Substitutions in a nanobody against a Virgibacillus glyoxalase superfamily protein

The target is a Virgibacillus protein of the glyoxalase/bleomycin resistance protein/dioxygenase superfamily.

Target sequence: MAFYYEKLDHVQLTAPKDEEQTAKAIYVHVLGFKEMNKPENLQKNGGIWLQSGDVHIHICVEEPFVPARKAHPAIYVKHLDELKQYLQDHDVAYLEDERWPNYKRFYVSDPFGNRLEFLEKS

Starting nanobody, numbered sequentially along the chain: DVQLQESGGGLVQAGGSLRLSCAASGSISDFNNVGWWRQAPGKEREFVARIISNGLKFLADSVKGRFTISIDSAENTLALQMNRLKPEDTAVYYCFALDGEKYWGQGTQVTVSS

In silico complex, binder last:
Amino acid sequence: MAFYYEKLDHVQLTAPKDEEQTAKAIYVHVLGFKEMNKPENLQKNGGIWLQSGDVHIHICVEEPFVPARKAHPAIYVKHLDELKQYLQDHDVAYLEDERWPNYKRFYVSDPFGNRLEFLEKS
Amino acid sequence: DVQLQESGGGLVQAGGSLRLSCAASGSISDFNNVGWWRQAPGKEREFVARIISNGLKFLADSVKGRFTISIDSAENTLALQMNRLKPEDTAVYYCFALDGEKYWGQGTQVTVSS
């Protein structure tokens, strides 16, 4: 084939209108993502763009807003046990899942009901 | 057409407590998100607390440790317990529900005097 898929460039999640500060509280101030500048022509649409290393998340406004029930990003984390301890220390709820052999993983919900999966190969 | 009605606001001295209630025309447990926002004079409306559909609770940093949000399923009401109130908590408090659209109550005034 004359093309190939190189990488996942970003993941888009949605949020209700006027909740950028709510999103920053969890993604920036707790989870440690950096808020990135959006192109000027997209800034009036609301939302925020987030980055940590090669992990890019776009939080976009959706009206009407309904969180996905199952669809979610999965983020590979080096030193996942350190992240788990960090979440405990910050009173962030997580749900462990041991059903996938040879992987550690757990889920975190954001304030909108979006699910995030964090995993590391054992 | 979700209708929300707040009650329990009033005047209280700093350090005191108030409990706000919000009654809904539909079942509160059926919404994606329910919670409280507040607006002080001359300021934008700000997030206070919410409960999402899986039961997890989120509170603004400014109220963590002082406010508690809960649902009374038997009474079909959303409650906000506000302890150790400060003058900075003075605002109109709005109940909200999210079911595709945001629905707002009329608001209840909370005034905290020094």
């Amino acid at each position: 084939m004359a093309f190939y898929y190189e990488k996942l460039d970003h993941v888009q999640l949605t949020a209700p209108k006027d909740e950028e500060q709510t999103a920053k509280a969890i993604y920036v101030h707790v989870l440690g993502f950096k808020e990135m500048n959006k192109p000027e022509n997209l800034q009036k649409n609301g939302g925020i763009w987030l980055q940590s290393g090669d992990v890019h998340i776009h939080i976009c406004v959706e009206e009407p807003f309904v969180p996905a029930r199952k669809a979610h990003p999965a983020i590979y984390v080096k030193h996942l046990d350190e992240l788990k301890q960090y979440l405990q220390d910050h009173d962030v709820a997580y749900l462990e899942d041991e059903r996938w052999p040879n992987y550690k993983r757990f889920y975190v919900s954001d304030p909108f009901g979006n699910r995030l999966e964090f995993l590391e190969k054992s | 057409d979700v209708q929300l009605q707040e009650s329990g606001g009033g005047l209280v001295q700093a350090g005191g407590s108030l409990r706000l209630s919000c009654a809904a025309s539909g079942s509160i447990s059926d919404f994606n998100n329910v919670g409280w926002w507040r607006q002080a004079p001359g300021k934008e409306r700000e997030f206070v607390a919410r409960i999402i559909s899986n039961g997890l609770k989120f509170l603004a940093d400014s109220v963590k440790g002082r406010f508690t949000i809960s649902i009374d399923s038997a009474e079909n009401t959303l409650a906000l317990q506000m302890n150790r109130l400060k003058p900075e908590d003075t605002a109109v408090y709005y109940c909200f529900a999210l079911d595709g659209e945001k629905y707002w109550g009329q608001g209840t005034q909370v005034t905290v005097s020094s």

Every structure and outcome here comes from computation, and none has been measured in an assay.

With Arg50Tyr, Asn54Ser and Phe58Gly in CDR2, predicted binding is weaker than for the parent sequence, here the starting nanobody. Tyr50 rests against target Thr22 and Pro111 but cannot keep the arginine's salt bridge to Glu19. Ser54 drops a hydrogen bond to target Ser109, and Gly58 gives up packing on Asp110 and Pro111. The nanobody shifts: its Phe47 meets target Gln21 and Thr22, while its Leu98 and Gly100 leave target Phe65. The new packing apparently does not repay these losses.

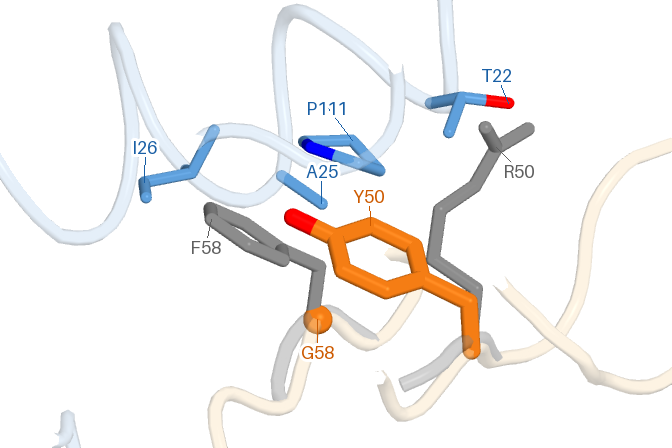
Arg50Tyr and Phe58Gly near Thr22, Ala25 and Pro111, with old side chains gray and overlaid on the new pose, new ones orange and target residues blue. Only one of the repeated predictions is pictured each time, with dashes for its possible hydrogen bonds; the text follows the consensus of the predictions, so the two can differ.

Modelled binding after Asn32Asp, Phe58Asn and Gly100Trp deteriorates sharply, and no reliable complex emerges. In the parent, Asn32 of CDR1 lies against target Pro67, and Gly100 of CDR3 forms a backbone-to-backbone hydrogen bond with target Phe65. Tryptophan may crowd that close approach, while Asn58 removes the aromatic ring from target Pro111.

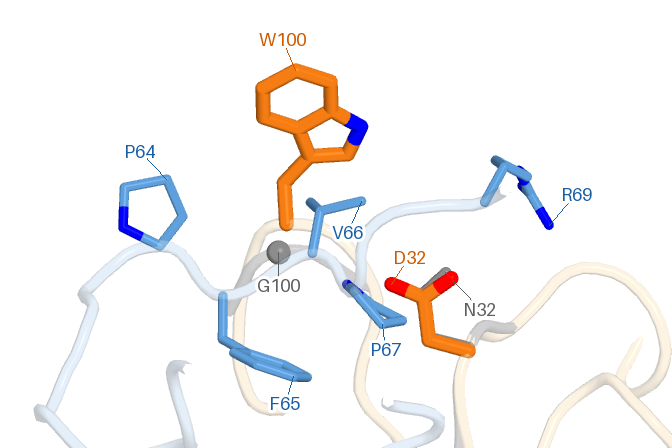
Gly100Trp and Asn32Asp overlaid on the parent pose, near target Pro64, Phe65 and Pro67.

The combination of Arg50Glu, Phe58Leu and Leu98Ile seems to hurt predicted binding badly, leaving the placement uncertain. Glu50 would put a negative charge where arginine pairs with target Glu19, so repulsion is plausible. The other substitutions stay hydrophobic but reshape side chains that lie against target Pro111 and Phe65.

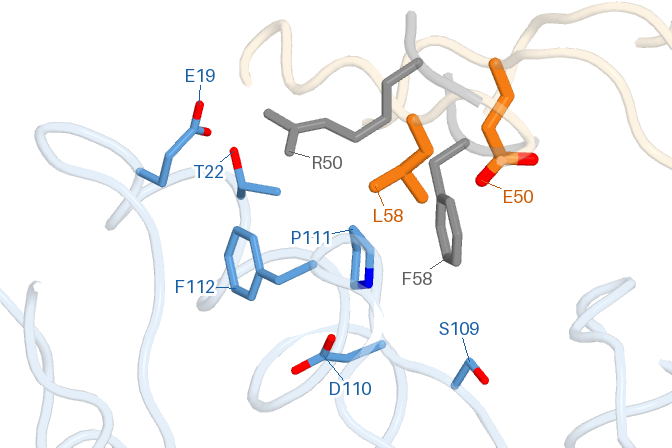
Phe58Leu and Arg50Glu near target Glu19, Asp110 and Pro111.

Of the parent and the Asn32Ala, Asn33Leu, Leu98Asp mutant, the better predicted binder is the parent, by far. The mutant has no dependable binding mode. Leucine's side chain cannot make the hydrogen bond from Asn33 to the backbone of target Pro111, and alanine offers target Pro67 less surface. Asp98 brings a charge to a hydrophobic contact with target Phe65, probably a poor match.

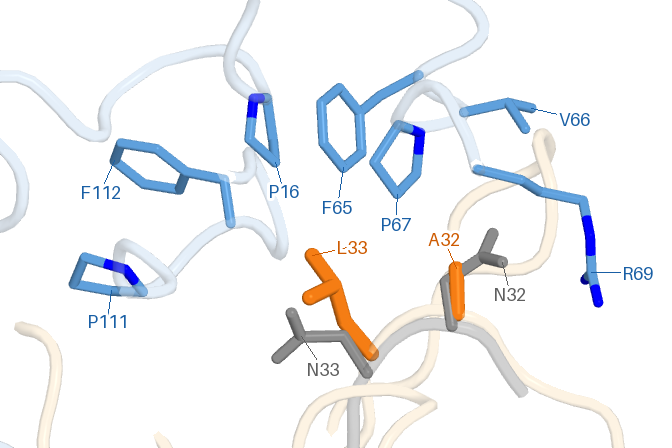
Asn33Leu and Asn32Ala near target Pro67, Pro111 and Phe112.

For Ser29Tyr, Leu98Ile and Glu101Thr, the direction of predicted binding is upward, and this mutant becomes the parent sequence. Position 29 in CDR1 has no lasting target contact as either residue. In CDR3, Ile98 packs against target Pro16, where leucine packed against Phe65. Glu101 only grazed target Pro64, and Thr101 grazes both Glu63 and Pro64. Removing a negative charge near target Glu63 may help, though no substitution can be credited alone.

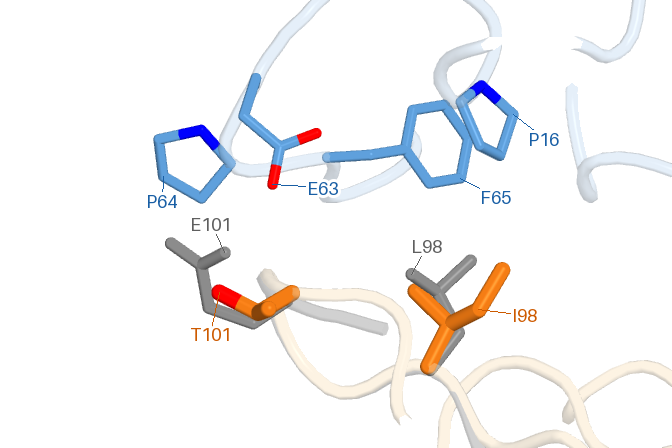
Leu98Ile and Glu101Thr near target Pro16, Glu63, Pro64 and Phe65.

With Asn32Tyr, Arg50His and Ile52Pro in place, computed binding is much weaker than for the new parent, and the complex is poorly defined. The parent's Arg50 pairs with target Glu19 and both packs on Pro111 and hydrogen bonds to its backbone. Histidine, shorter and mostly neutral, is unlikely to do all this. Proline may distort CDR2 where Ile52 meets target Pro111, and tyrosine adds bulk beside target Pro67.

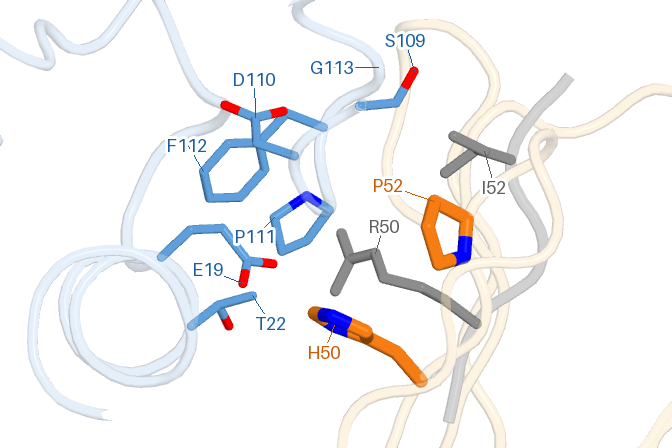
Arg50His and Ile52Pro near target Glu19, Ser109 and Pro111.

Predicted binding after Leu56Ile, Thr101Tyr and Lys102Tyr falls steeply, with no trustworthy placement. The parent's Lys102, in CDR3, forms a salt bridge with target Glu19 and a hydrogen bond to the backbone of Lys17. Losing its amine is a plausible cause. The mutant also puts a large ring near target Glu63 and alters the CDR2 side chain that rests on target Ala93.

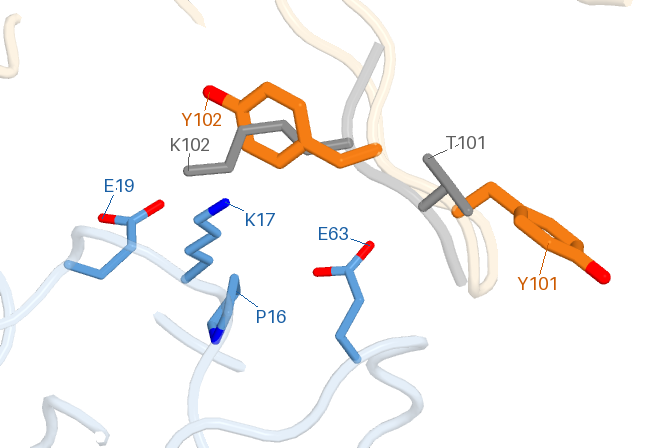
Lys102Tyr and Thr101Tyr overlaid on the parent pose, near target Lys17, Glu19 and Glu63.

Together, Asn32Asp, Asn33Ala and Leu56Ala appear very damaging to modelled binding, and the nanobody finds no settled position. Asp32 adds a charge beside target Pro67. The alanines remove the side chain that hydrogen bonds to the backbone of target Pro111 and most of the one that packs against Ala93.

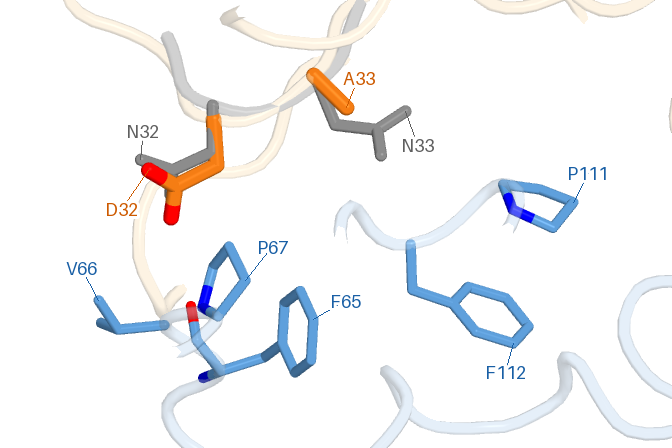
Asn32Asp and Asn33Ala overlaid on the parent pose, near target Pro67 and Pro111.

Between the parent and the Asn32Asp, Asn33Ala, Asp99Arg mutant, the better predicted binder is the mutant, which becomes the parent sequence. Asp32 keeps the packing on target Pro67, Ala33 loses its hold on Pro111, and position 99 in CDR3 has no steady contact before or after. Binder Lys102 gains packing on target Glu19, but hydrogen bonds from binder Arg50 to the Pro111 backbone and binder Asn54 to Ser109 disappear.

These contacts do not explain the gain, although a more positive CDR3 might suit the acidic target residues nearby. The previous mutant shares both CDR1 substitutions, so the contrast points to Leu56Ala being harmful, Asp99Arg being helpful, or both.

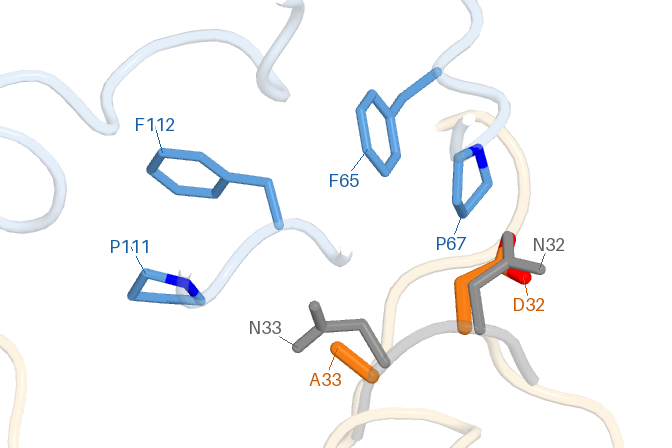
Asn32Asp and Asn33Ala near target Phe65, Pro67 and Pro111.

For Asp32Phe, Arg50Asn and Ile52Pro, predicted binding moves steeply downward, and no convincing complex forms. Neutral Asn50 cannot supply the salt bridge to target Glu19. Ile52 only brushes the target around Pro111 in this parent, so any harm from proline may come through the backbone. Phe32 could also be too large beside target Pro67.

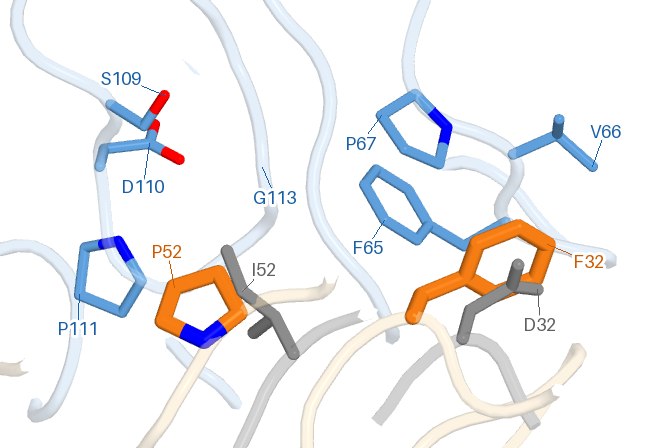
Asp32Phe and Ile52Pro near target Pro67, Ser109 and Pro111.

With Asp32Gln, Asn54Tyr and Ile98Ser, binding is expected to be far weaker than for the parent, and the pose is unresolved. Gln32 lengthens the side chain on target Pro67. The other contacts at stake are faint: Asn54 skims target Ser109, and Ile98 skims Pro16, Glu19 and Phe65. Added bulk or lost hydrophobic surface might matter, but the contacts give no clear cause.

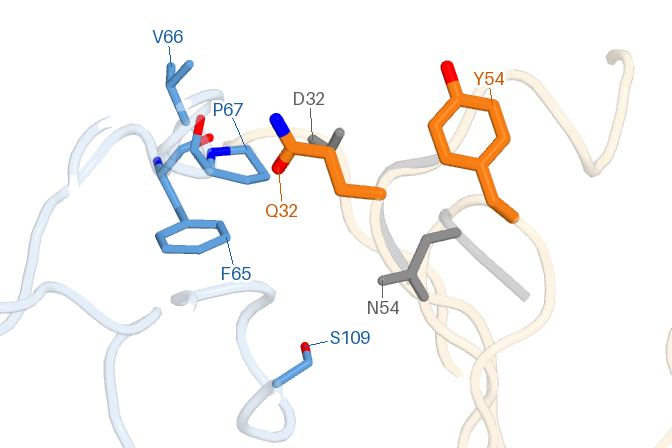
Asn54Tyr and Asp32Gln overlaid on the parent pose, near target Pro67 and Ser109.

Computed binding after Asp32Glu, Phe58Leu and Ile98Leu worsens greatly, with no credible arrangement of the chains. All are conservative substitutions, and Leu98 simply restores the starting residue. The parent's Phe58 covers target Ser109, Asp110 and Pro111, and leucine may be a poor stand-in for its flat ring. The longer acid beside target Pro67 could contribute too.

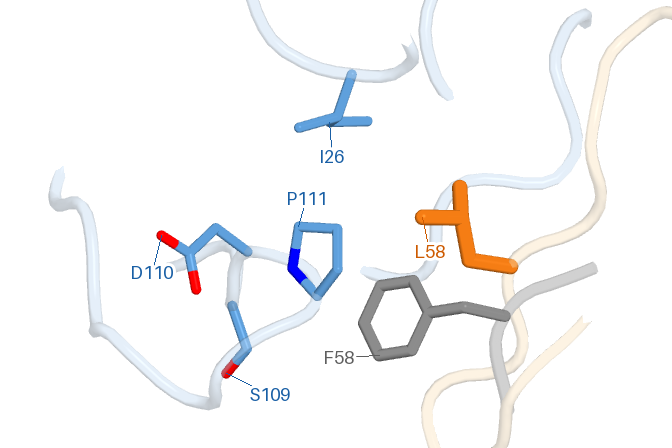
Phe58Leu near target Ile26, Ser109, Asp110 and Pro111.

The Arg50Phe, Ile52Phe and Leu56Thr substitutions seem to cost a great deal of predicted binding, leaving the orientation in doubt. Aromatic rings often pack well on proline, but these may crowd target Pro111, and Phe50 offers Glu19 no charge. Thr56 replaces a leucine that only lightly touches target Ala93 and Ser109.

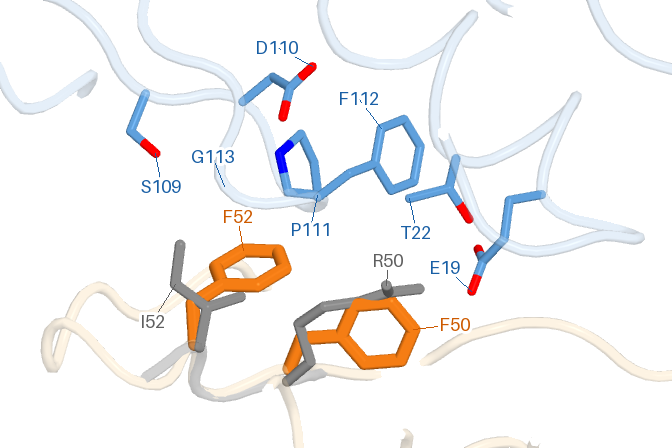
Ile52Phe and Arg50Phe overlaid on the parent pose, near target Glu19 and Pro111.

Of the parent and the Asp32Gly, Arg50Pro, Lys102Glu mutant, the parent is predicted to bind far better. The mutant cannot be placed reliably. Target Glu19 loses both its positive partners and would face another acid at binder position 102, a likely source of repulsion. Gly32 also leaves no side chain for target Pro67.

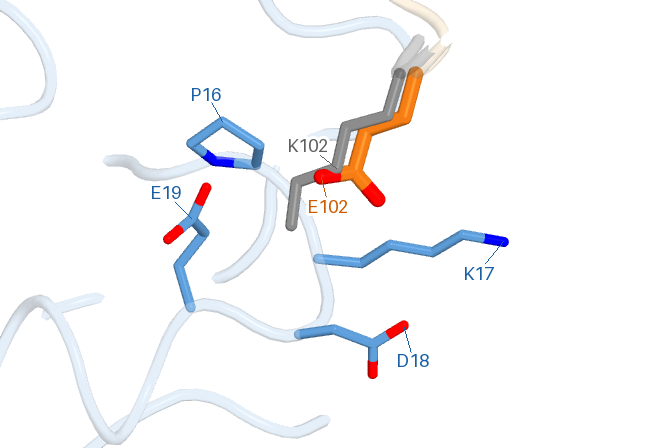
Lys102Glu overlaid on the parent pose, near target Lys17, Asp18 and Glu19.

For Leu56Asn, Phe58Trp and Gly100Trp, the modelled change in binding is strongly downward, with no well-defined complex. Trp58 stays aromatic but may overfill the space against target Ser109 to Pro111, and Asn56 makes a light hydrophobic contact polar. Trp100 again threatens the backbone hydrogen bond with target Phe65.

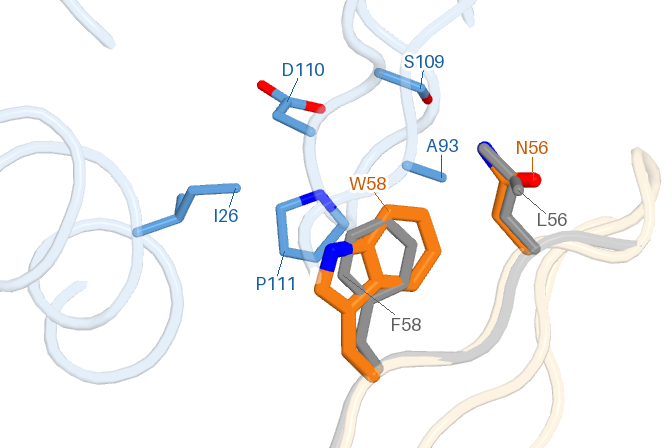
Phe58Trp and Leu56Asn overlaid on the parent pose, near target Ala93, Asp110 and Pro111.

With Arg50Glu, Ile98Val and Thr101Lys in place, predicted binding is far below the parent's, and the binding mode is unclear. Glu50 again reverses the charge facing target Glu19, and Val98 trims a light contact. Thr101 hydrogen bonds to target Glu63 in this parent. Lysine could in principle pair with that acid, but it does not rescue this combination.

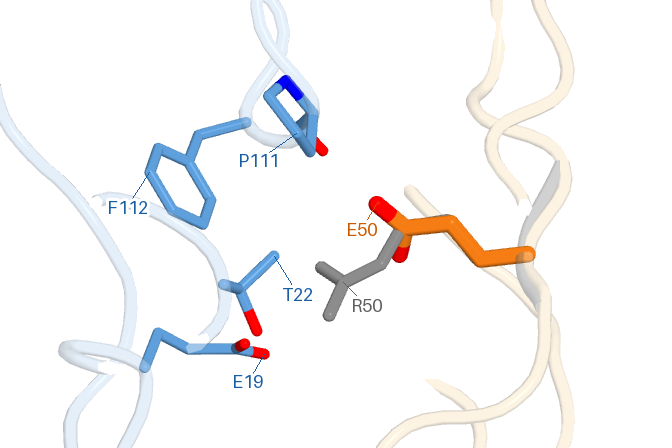
Arg50Glu overlaid on the parent pose, near target Glu19, Thr22 and Pro111.

Modelled binding after Ile52Ala, Ile98Thr and Gly100Arg drops heavily, and no firm pose results. Ala52 and Thr98 reduce hydrophobic surface at light contacts near target Pro111 and Phe65, respectively. Arginine, like tryptophan, puts a large side chain at position 100, where glycine's small size and flexibility may be what allow the backbone pairing with target Phe65.

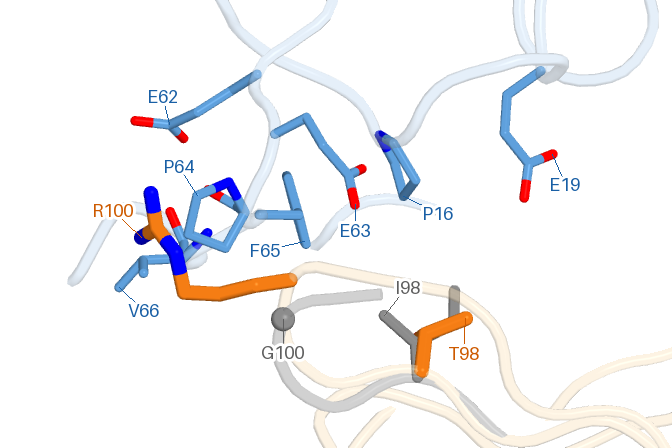
Gly100Arg and Ile98Thr overlaid on the parent pose, near target Pro16, Glu63 and Phe65.

The best design overall carries Ser29Tyr, Asn32Asp, Asn33Ala, Leu98Ile, Asp99Arg and Glu101Thr. It is predicted to bind far better than the starting nanobody, with a confidently modelled interface.

Final sequence: DVQLQESGGGLVQAGGSLRLSCAASGSIYDFDAVGWWRQAPGKEREFVARIISNGLKFLADSVKGRFTISIDSAENTLALQMNRLKPEDTAVYYCFAIRGTKYWGQGTQVTVSS

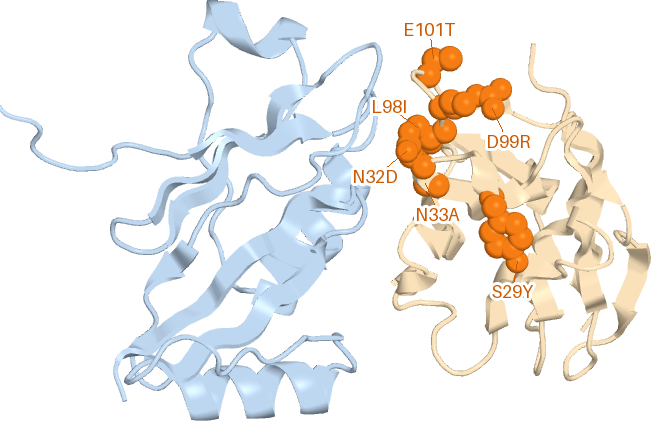
The whole final complex, with the target pale blue, the binder pale orange and side chains that differ from the start as orange spheres.

Every mutant combines substitutions, so preferences at single positions are inferences. The predictions favor long, positive side chains around target Glu19: binder Arg50, which also packs on Pro111, and Lys102, which also reaches the backbone of Lys17. They favor phenylalanine at binder position 58 against target Ser109 to Pro111, and glycine at 100 for the backbone hydrogen bond with target Phe65. Every mutant that replaces any of these residues fares worse.

Around this core, the predictions favor a small hydrogen-bonding threonine at 101 facing target Glu63, a compact aspartate or asparagine at 32 against target Pro67, and hydrophobic side chains at 52, 56 and 98. Tyr29, Ala33 and Arg99 accompany the gains without a steady contact to explain them. The predictions weigh against acidic or neutral replacements for the partners of target Glu19, bulk at binder position 100, proline at 50 or 52, and either shrinking or enlarging Phe58.